Mutational analysis of an antibody Fv designed against a bacterial DUF3553 domain-containing protein

Target (residues given without a prefix): MIEERGYRLYLRREERVRHRDYPEWGTGRVVETRESSVPGGACFVLVRFSDGQERLFFNDLNDTRCCYYTGILRCLVSLL

Starting Fv (heavy chain H: and light chain L:, each numbered sequentially): VH: EVQLVESGGGLVQPGGSLRLSCAASGFTLSDLLIHWVRQAPGKGLEWVGWIFARVGITDYADSVKGRFTISADTSKNTAYLQMNSLRAEDTAVYYCARFTSALHYWGQGTLVTVSS VL: DIQMTQSPSSLSASVGDRVTITCRASQDISDKLAWYQQKPGKAPKLLIYSADSLESGVPSRFSGSGSGTDFTLTISSLQPEDFATYYCQQDYDVLLTFGQGTKVEIK

Predicted complex (target, then binder):
């Protein structure tokens, strides 16, 4: 049910993503997530992109630095 | 290929200062957390702190807070550990390491000796 | 801080022995535990991440298990090159902590 640690996660492992501003990175896959055990602590995702690089992003939607707000888009199959 | 190379270690007196460098190649340093880990002679591994250079945030172990500062120069793909008010217990080999799913890549270390 | 306690602090074993090292966390860390091997004068080398995932290039005689608070590193058949010190490390929090180390010596 509710937020247990004061955070809302955007991405989870194995999600496919791309970055709006860096198309040269290609498609990314979330390979790992980290959540702090303390309230207000940082939450991260590690994304492996098809350019061969791994990059770290913030993952808590309650954090203004979250990658949702900074250009990471899910590559979801559209149902409509 | 990924490499990390530490430099700047040496002999320094208590109360003195020293700056270590961690030069990265094969990846963009600001894309990941860079950690500093130290090991006193004959002792275990001790985490010192980390930097996420893209956003300029750091954190530190309590044993070094207020005395050590981690920074980065992204144009040189290099992280730094500024050590001030050094004490004998800061004597150690200092490693930088790249965190992904764990500390996968480590430098070879640089020795800091704090001695009168 | 999450404290990590390793057991034993040291052990002696013969080539071919099965070796078991344990690591206990002061709180639930899920599967966020790594194991490292360190030889004298060298940087630590990653063996196991996420409690049970074998790092690329690490021999299959190494295995990890556990979740929550109790974790185990096993070497199924000790080889002469496995003579080293082993560390566990939690990464549940970005404030990393290491166990105190286990020195494995060959009889």

All structures and effects described here are model predictions, and none has been tested by experiment.

(1) Once H:F27E, H:R54P and L:V94I are adopted, the Fv is predicted to bind far more loosely than the starting design, which remains the running best. The mutant cannot be placed reliably on the target. Originally, H:Phe27 grazes Gln53, L:Val94 rests against Phe44, and H:Arg54 in CDR-H2 hydrogen-bonds to the Leu56 backbone. Proline cannot donate that bond and restricts the loop, a plausible cause, although the mutations are not separated.

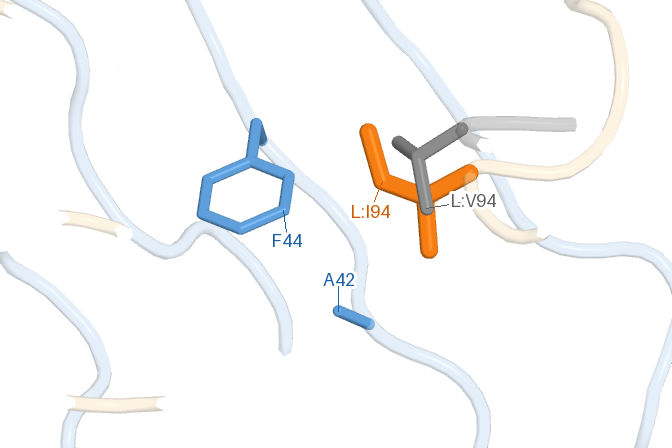
L:V94I near target Ala42 and Phe44, with the old side chain gray, the new one orange and target residues blue. Throughout, dashed lines are the polar contacts of just the one model drawn; the description keeps to bonds found in a majority of the models.

(2) What is modeled next is H:L32A with H:S101T and L:V94L, and the set appears to enhance binding. In CDR-L3, L:Leu94 keeps the Phe44 contact and also reaches Arg34. H:Ala32 retains only a light touch on Leu56, where leucine also brushed Leu46, Glu54 and Arg55. H:Thr101 gives up serine's backbone hydrogen bond to Arg34 and lies loosely by Glu32, Arg34 and Leu46. Meanwhile H:Leu33 gains Phe44, and H:Trp50 gains Ala42 and Phe44. Fuller burial of Phe44 may explain the improvement. All three mutations enter the running best.

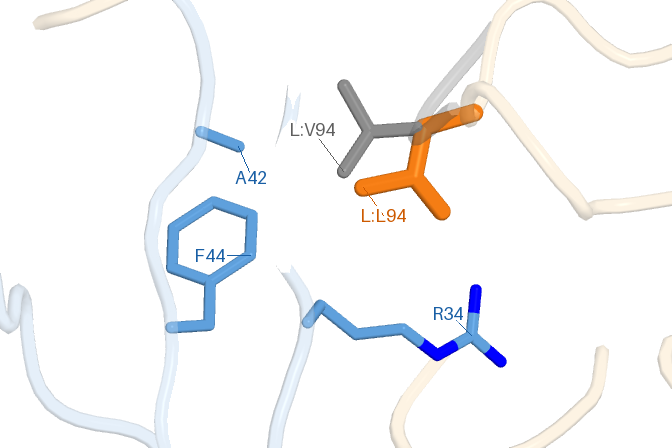
L:V94L with target Arg34, Ala42 and Phe44.

(3) The H:A32S, H:L33T, H:R54S variant is predicted to bind much worse, and its binding mode is uncertain. In the running best, H:Ala32 grazes Leu56, H:Leu33 covers Phe44 and Leu56, and H:Arg54 bonds to the Leu56 backbone while lying against Phe57. Small hydroxyl-bearing residues probably offer too little reach and nonpolar surface for these strand residues.

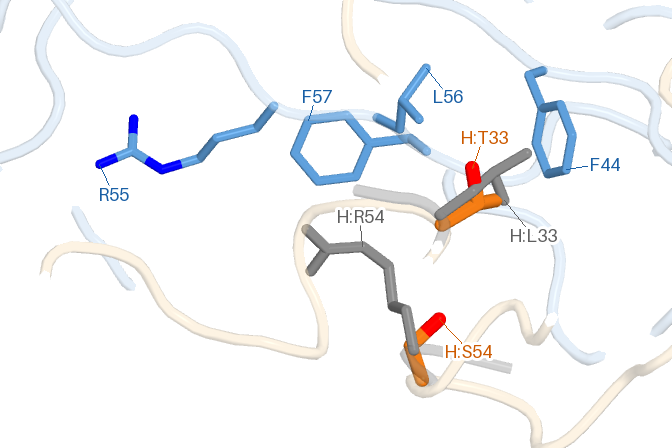
H:R54S and H:L33T, laid onto the earlier pose, with target Phe44, Arg55, Leu56 and Phe57.

(4) For the H:D31Q, H:A32F, H:L33M variant, we would expect binding far weaker than the running best's. No dependable complex emerges. H:Asp31 in CDR-H1 normally forms a salt bridge with Arg55 and a backbone-to-backbone hydrogen bond with Leu56. Glutamine removes the charge, phenylalanine may crowd the space by Leu56, and methionine replaces the branched leucine over Phe44 with a more flexible chain. Any of these could contribute.

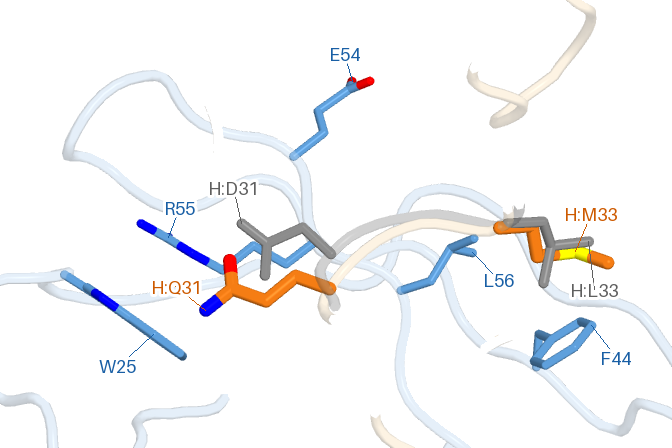
H:D31Q and H:L33M, laid onto the earlier pose, with target Trp25, Phe44, Glu54, Arg55 and Leu56.

(5) The H:L103N mutant should, by prediction, bind much less avidly than the running best, and it has no well-defined position on the target. H:Leu103 makes no persistent target contact, so contacts do not explain the loss. Its hydrophobic side chain may support the base of CDR-H3 or the pairing of the two chains, a role that polar asparagine would fill poorly.

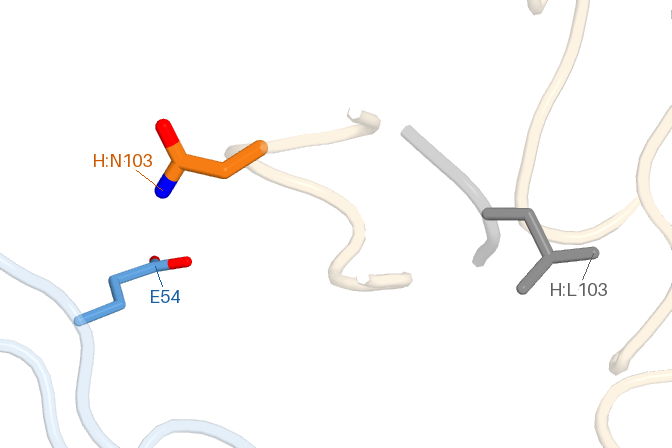
H:L103N, laid onto the earlier pose, with target Glu54.

(6) Against the running best, H:F52I, H:G56D and H:T101V are predicted to make the Fv a far poorer binder. The docking becomes unreliable. The H:Phe52 ring ordinarily spans Phe44, Leu56 and Phe57, a surface that isoleucine may be too small to cover. H:Gly56 has no regular contact, though aspartate could strain its loop, and valine removes the hydroxyl of the lightly engaged H:Thr101.

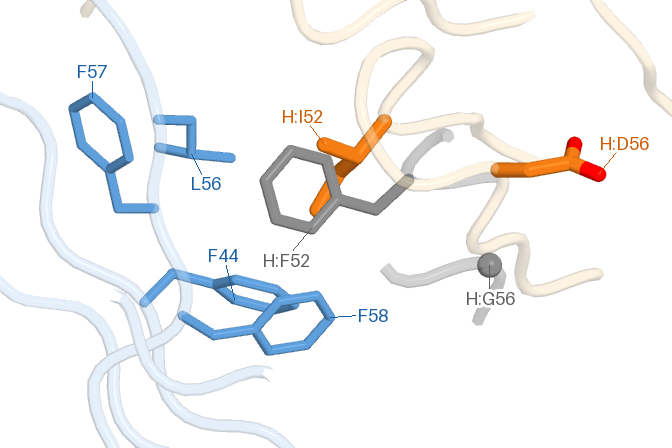
H:F52I and H:G56D with target Phe44, Leu56, Phe57 and Phe58.

(7) With H:S30N, H:V55I and H:H104R adopted, the Fv is predicted to bind far more tightly. H:Ile55 lies against Phe58 and Arg65 as valine did, although the backbone hydrogen bond to Arg65 is not seen here. H:Asn30 loses serine's slight contact with Leu56, and H:Arg104 just reaches Glu54, whereas histidine made no lasting contact. Elsewhere, H:Arg98 gains a hydrogen bond to the Glu54 backbone and H:Phe99 gains Leu56, while H:Thr100 leaves Leu46 and L:Lys32 stops packing with Arg34. The benefit may come from CDR-H3 settling differently against the strands, but no single mutation can be credited. This mutant becomes the running best.

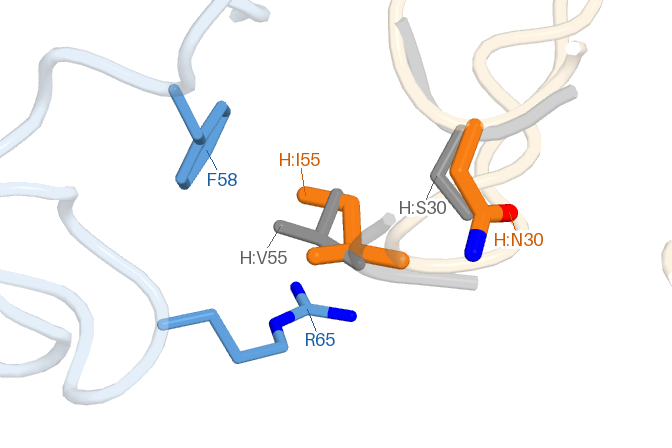
H:V55I and H:S30N with target Phe58 and Arg65.

(8) The modeled change here is H:I55Y, and it appears to impair binding severely. Tyrosine keeps Phe58 and Arg65, adds Phe57 and hydrogen-bonds to the Phe58 backbone, and L:Lys32 returns to Arg34. However, H:Trp50 and H:Ile57 both lose Phe44, and H:Phe99 loses Leu56. The large ring seems to win local contacts by shifting the Fv off the central hydrophobic patch.

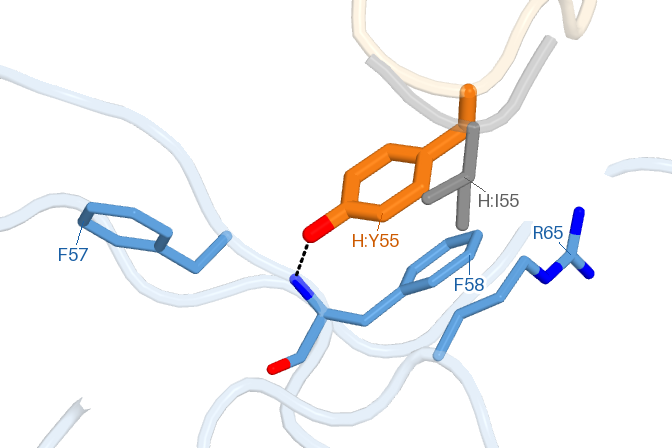
H:I55Y with target Phe57, Phe58 and Arg65.

(9) The H:F52I, H:R98S, L:L94Q variant is computed to bind much worse, with no trustworthy arrangement on the target. It removes the H:Phe52 ring and the arginine that reaches the Glu54 backbone. It also puts a polar amide in place of L:Leu94, which in the running best nestles among Arg34, Glu35, Ser36, Ala42 and Phe44. Phe44 thus stands to lose nonpolar cover from both chains.

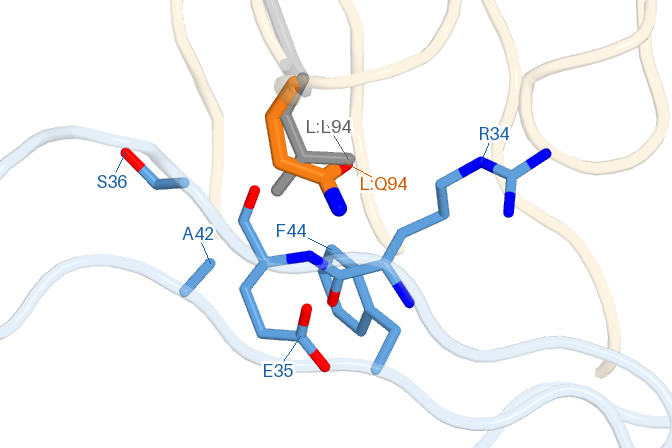
L:L94Q, laid onto the earlier pose, with target Arg34, Glu35, Ser36, Ala42 and Phe44.

(10) For H:G26F with H:W50F and L:D93S, we would expect binding to be far weaker than the running best's. The model does not settle on a complex. L:Asp93 hydrogen-bonds to both the backbone and side chain of the loop residue Ser37, which shorter, neutral serine may not manage. Phenylalanine offers Ala42 and Phe44 less surface than H:Trp50 does, and it adds considerable bulk at H:Gly26, which only skims Gln53.

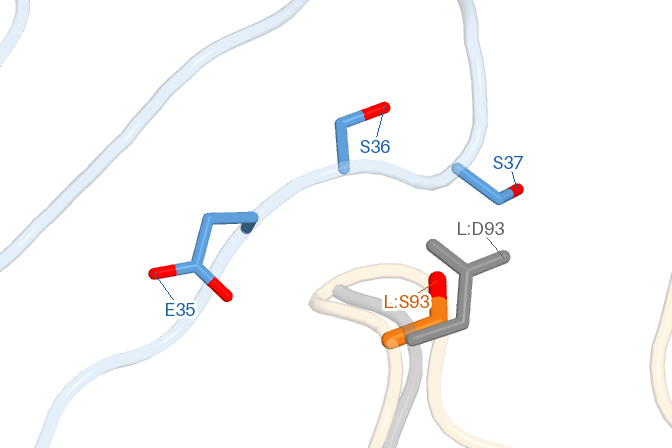
L:D93S, laid onto the earlier pose, with target Glu35, Ser36 and Ser37.

(11) The H:F52D, H:R54F, H:I55V mutant is expected to bind much less avidly than the running best, and its placement is unresolved. Aspartate brings a charge to the nonpolar surface of Phe44, Leu56 and Phe57, and phenylalanine cannot make arginine's hydrogen bond to Leu56. Valine at H:55, beside Phe58 and Arg65, was compatible with earlier complexes and is the least likely cause.

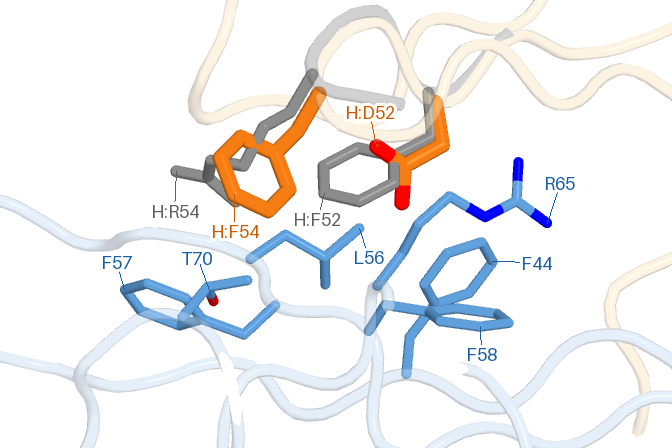
H:F52D and H:R54F, laid onto the earlier pose, with target Phe44, Leu56, Phe57, Phe58, Arg65 and Thr70.

(12) Relative to the running best, H:D31S, H:F52I and L:Y92K are predicted to leave a far poorer binder, with no credible docked structure. L:Tyr92 only grazes Glu35, so losing the Arg55 salt bridge and the H:Phe52 ring seems the likelier explanation. H:F52I has now accompanied large losses in several backgrounds, though never on its own.

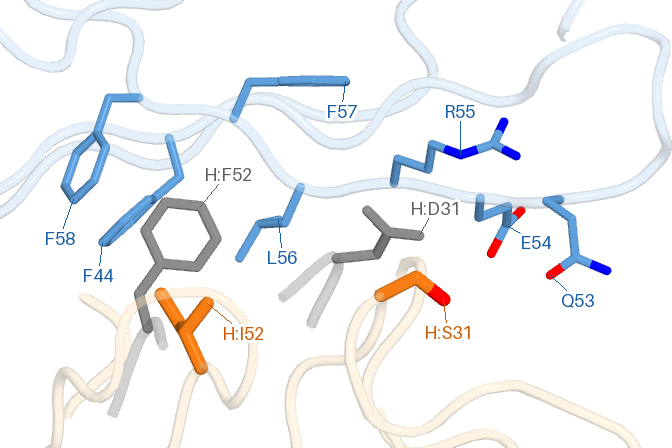
H:F52I and H:D31S with target Phe44 and the stretch from Gln53 to Phe58.

(13) Once H:D31Y, L:D91E and L:L94M are introduced, the Fv is predicted to bind far more loosely. H:Tyr31 keeps the backbone bond to Leu56 and contacts Trp25, Arg55 and Phe57, but the salt bridge is gone. L:Glu91 preserves aspartate's salt bridge and backbone hydrogen bond with Arg34. L:Met94 holds Arg34, Ser36 and Phe44 but releases Glu35 and Ala42. H:Arg54 also loses both Leu56 and Phe57. The added aromatic contacts apparently do not offset these losses.

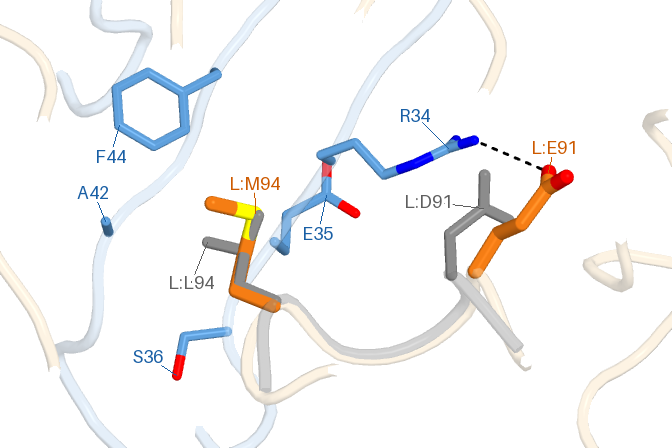
L:L94M and L:D91E with target Arg34, Glu35, Ser36, Ala42 and Phe44.

(14) What is modeled in this case is H:L33V with H:F52M and H:R54F, and the set appears to impair binding greatly. The binding geometry is left undetermined. All three new residues are hydrophobic, but valine shortens the reach toward Phe44 and Leu56, methionine lacks the flat ring that lay over them, and phenylalanine forfeits the bond to the Leu56 backbone. Shape and hydrogen bonding probably matter here as well as hydrophobicity.

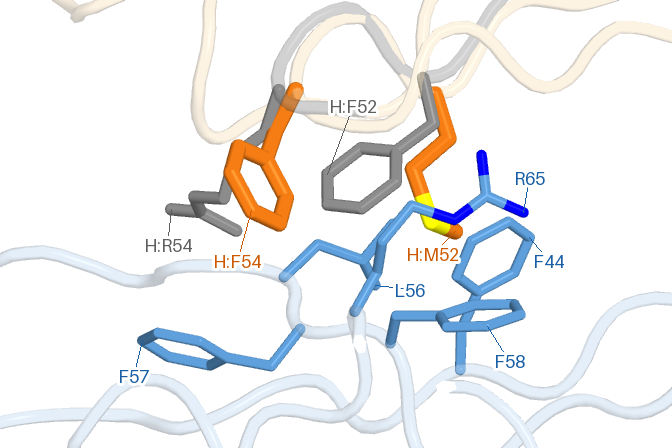
H:F52M and H:R54F, laid onto the earlier pose, with target Phe44, Leu56, Phe57, Phe58 and Arg65.

(15) The H:F99W variant is predicted to bind the target better. In CDR-H3, tryptophan keeps phenylalanine's contacts with Arg34 and Leu56 and extends to Leu46, while L:Lys32 again lies against Arg34. The larger indole seems to fill available space over the strands without displacing its neighbors, unlike the tyrosine at H:55. The mutation is carried into the running best.

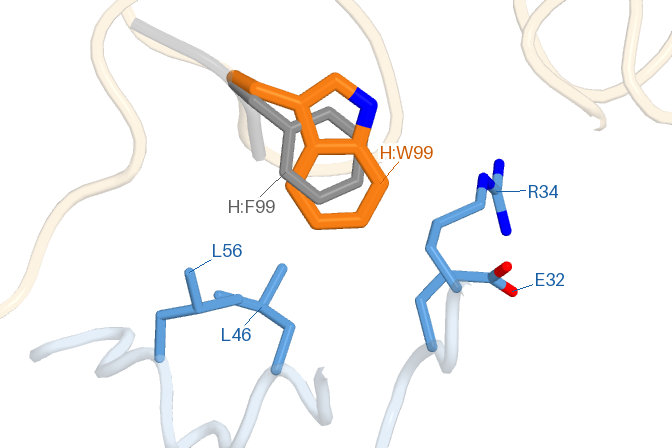
H:F99W with target Glu32, Arg34, Leu46 and Leu56.

(16) For the H:F52Y variant, we would expect binding on par with the running best's. Tyrosine retains Phe44, Leu56 and Phe57 and adds a hydrogen bond to the Leu56 backbone. That bond may only repay the cost of taking the hydroxyl out of water. Either ring appears to serve, and the running best keeps phenylalanine.

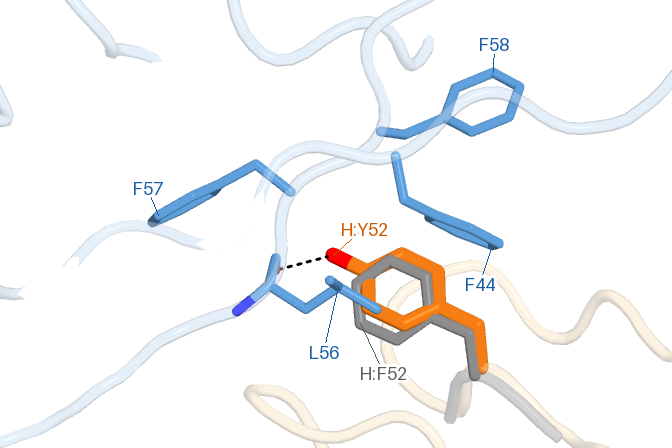
H:F52Y with target Phe44, Leu56, Phe57 and Phe58.

(17) The H:D31S, H:F52Y, L:D91E mutant should, according to the model, bind much less avidly than the running best. H:Ser31 still touches Arg55 and bonds to the Leu56 backbone but forms no salt bridge. H:Tyr52 makes its Leu56 hydrogen bond yet loses Phe57, and L:Glu91 maintains the Arg34 interactions. H:Arg54 disengages from Leu56 and Phe57, while L:Lys32 stops packing with Arg34 and approaches the like-charged Arg13. Since H:F52Y alone is neutral, the other two mutations are the likelier causes. Mutant 13 also combines loss of H:Asp31 with L:D91E, so their effects remain entangled.

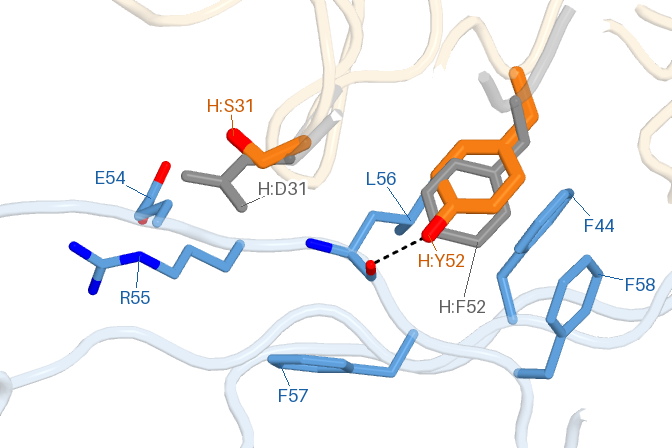
H:F52Y and H:D31S with target Phe44 and the stretch from Glu54 to Phe58.

The best design overall is mutant 15, which has a confidently modeled interface and is predicted to bind far better than the starting Fv. It carries H:S30N, H:L32A, H:V55I, H:F99W, H:S101T, H:H104R and L:V94L.

Final sequence: VH: EVQLVESGGGLVQPGGSLRLSCAASGFTLNDALIHWVRQAPGKGLEWVGWIFARIGITDYADSVKGRFTISADTSKNTAYLQMNSLRAEDTAVYYCARWTTALRYWGQGTLVTVSS VL: DIQMTQSPSSLSASVGDRVTITCRASQDISDKLAWYQQKPGKAPKLLIYSADSLESGVPSRFSGSGSGTDFTLTISSLQPEDFATYYCQQDYDLLLTFGQGTKVEIK

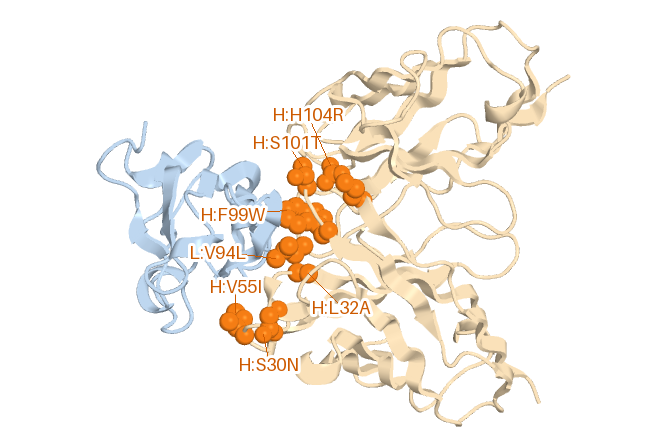
The final complex, with the target pale blue, the Fv pale orange and side chains that differ from the start as orange spheres.

The predictions favor close nonpolar cover of the strand surface formed by Phe44, Leu46, Leu56, Phe57 and Phe58. This comes from leucines at H:33 and L:94, tryptophans at H:50 and H:99, phenylalanine or tyrosine at H:52, and isoleucines at H:55 and H:57. Around that patch they favor matched charges, pairing H:Asp31 with Arg55, L:Asp91 with Arg34 and L:Lys32 with Glu32. They also favor side chains that hydrogen-bond to exposed target backbone: H:Arg54 to Leu56, H:Arg98 to Glu54 and L:Asp93 to Ser37.

The clearest changes to avoid, each modeled alone, are tyrosine at H:55 and asparagine at H:103, even though the latter position lies off the contact surface. Evidence from combined mutations also argues against a non-aromatic residue at H:52 and against replacing H:Asp31, H:Leu33 or H:Arg54. Added bulk is favored where it extends the hydrophobic contact while leaving the hold on Phe44 and Leu56 intact.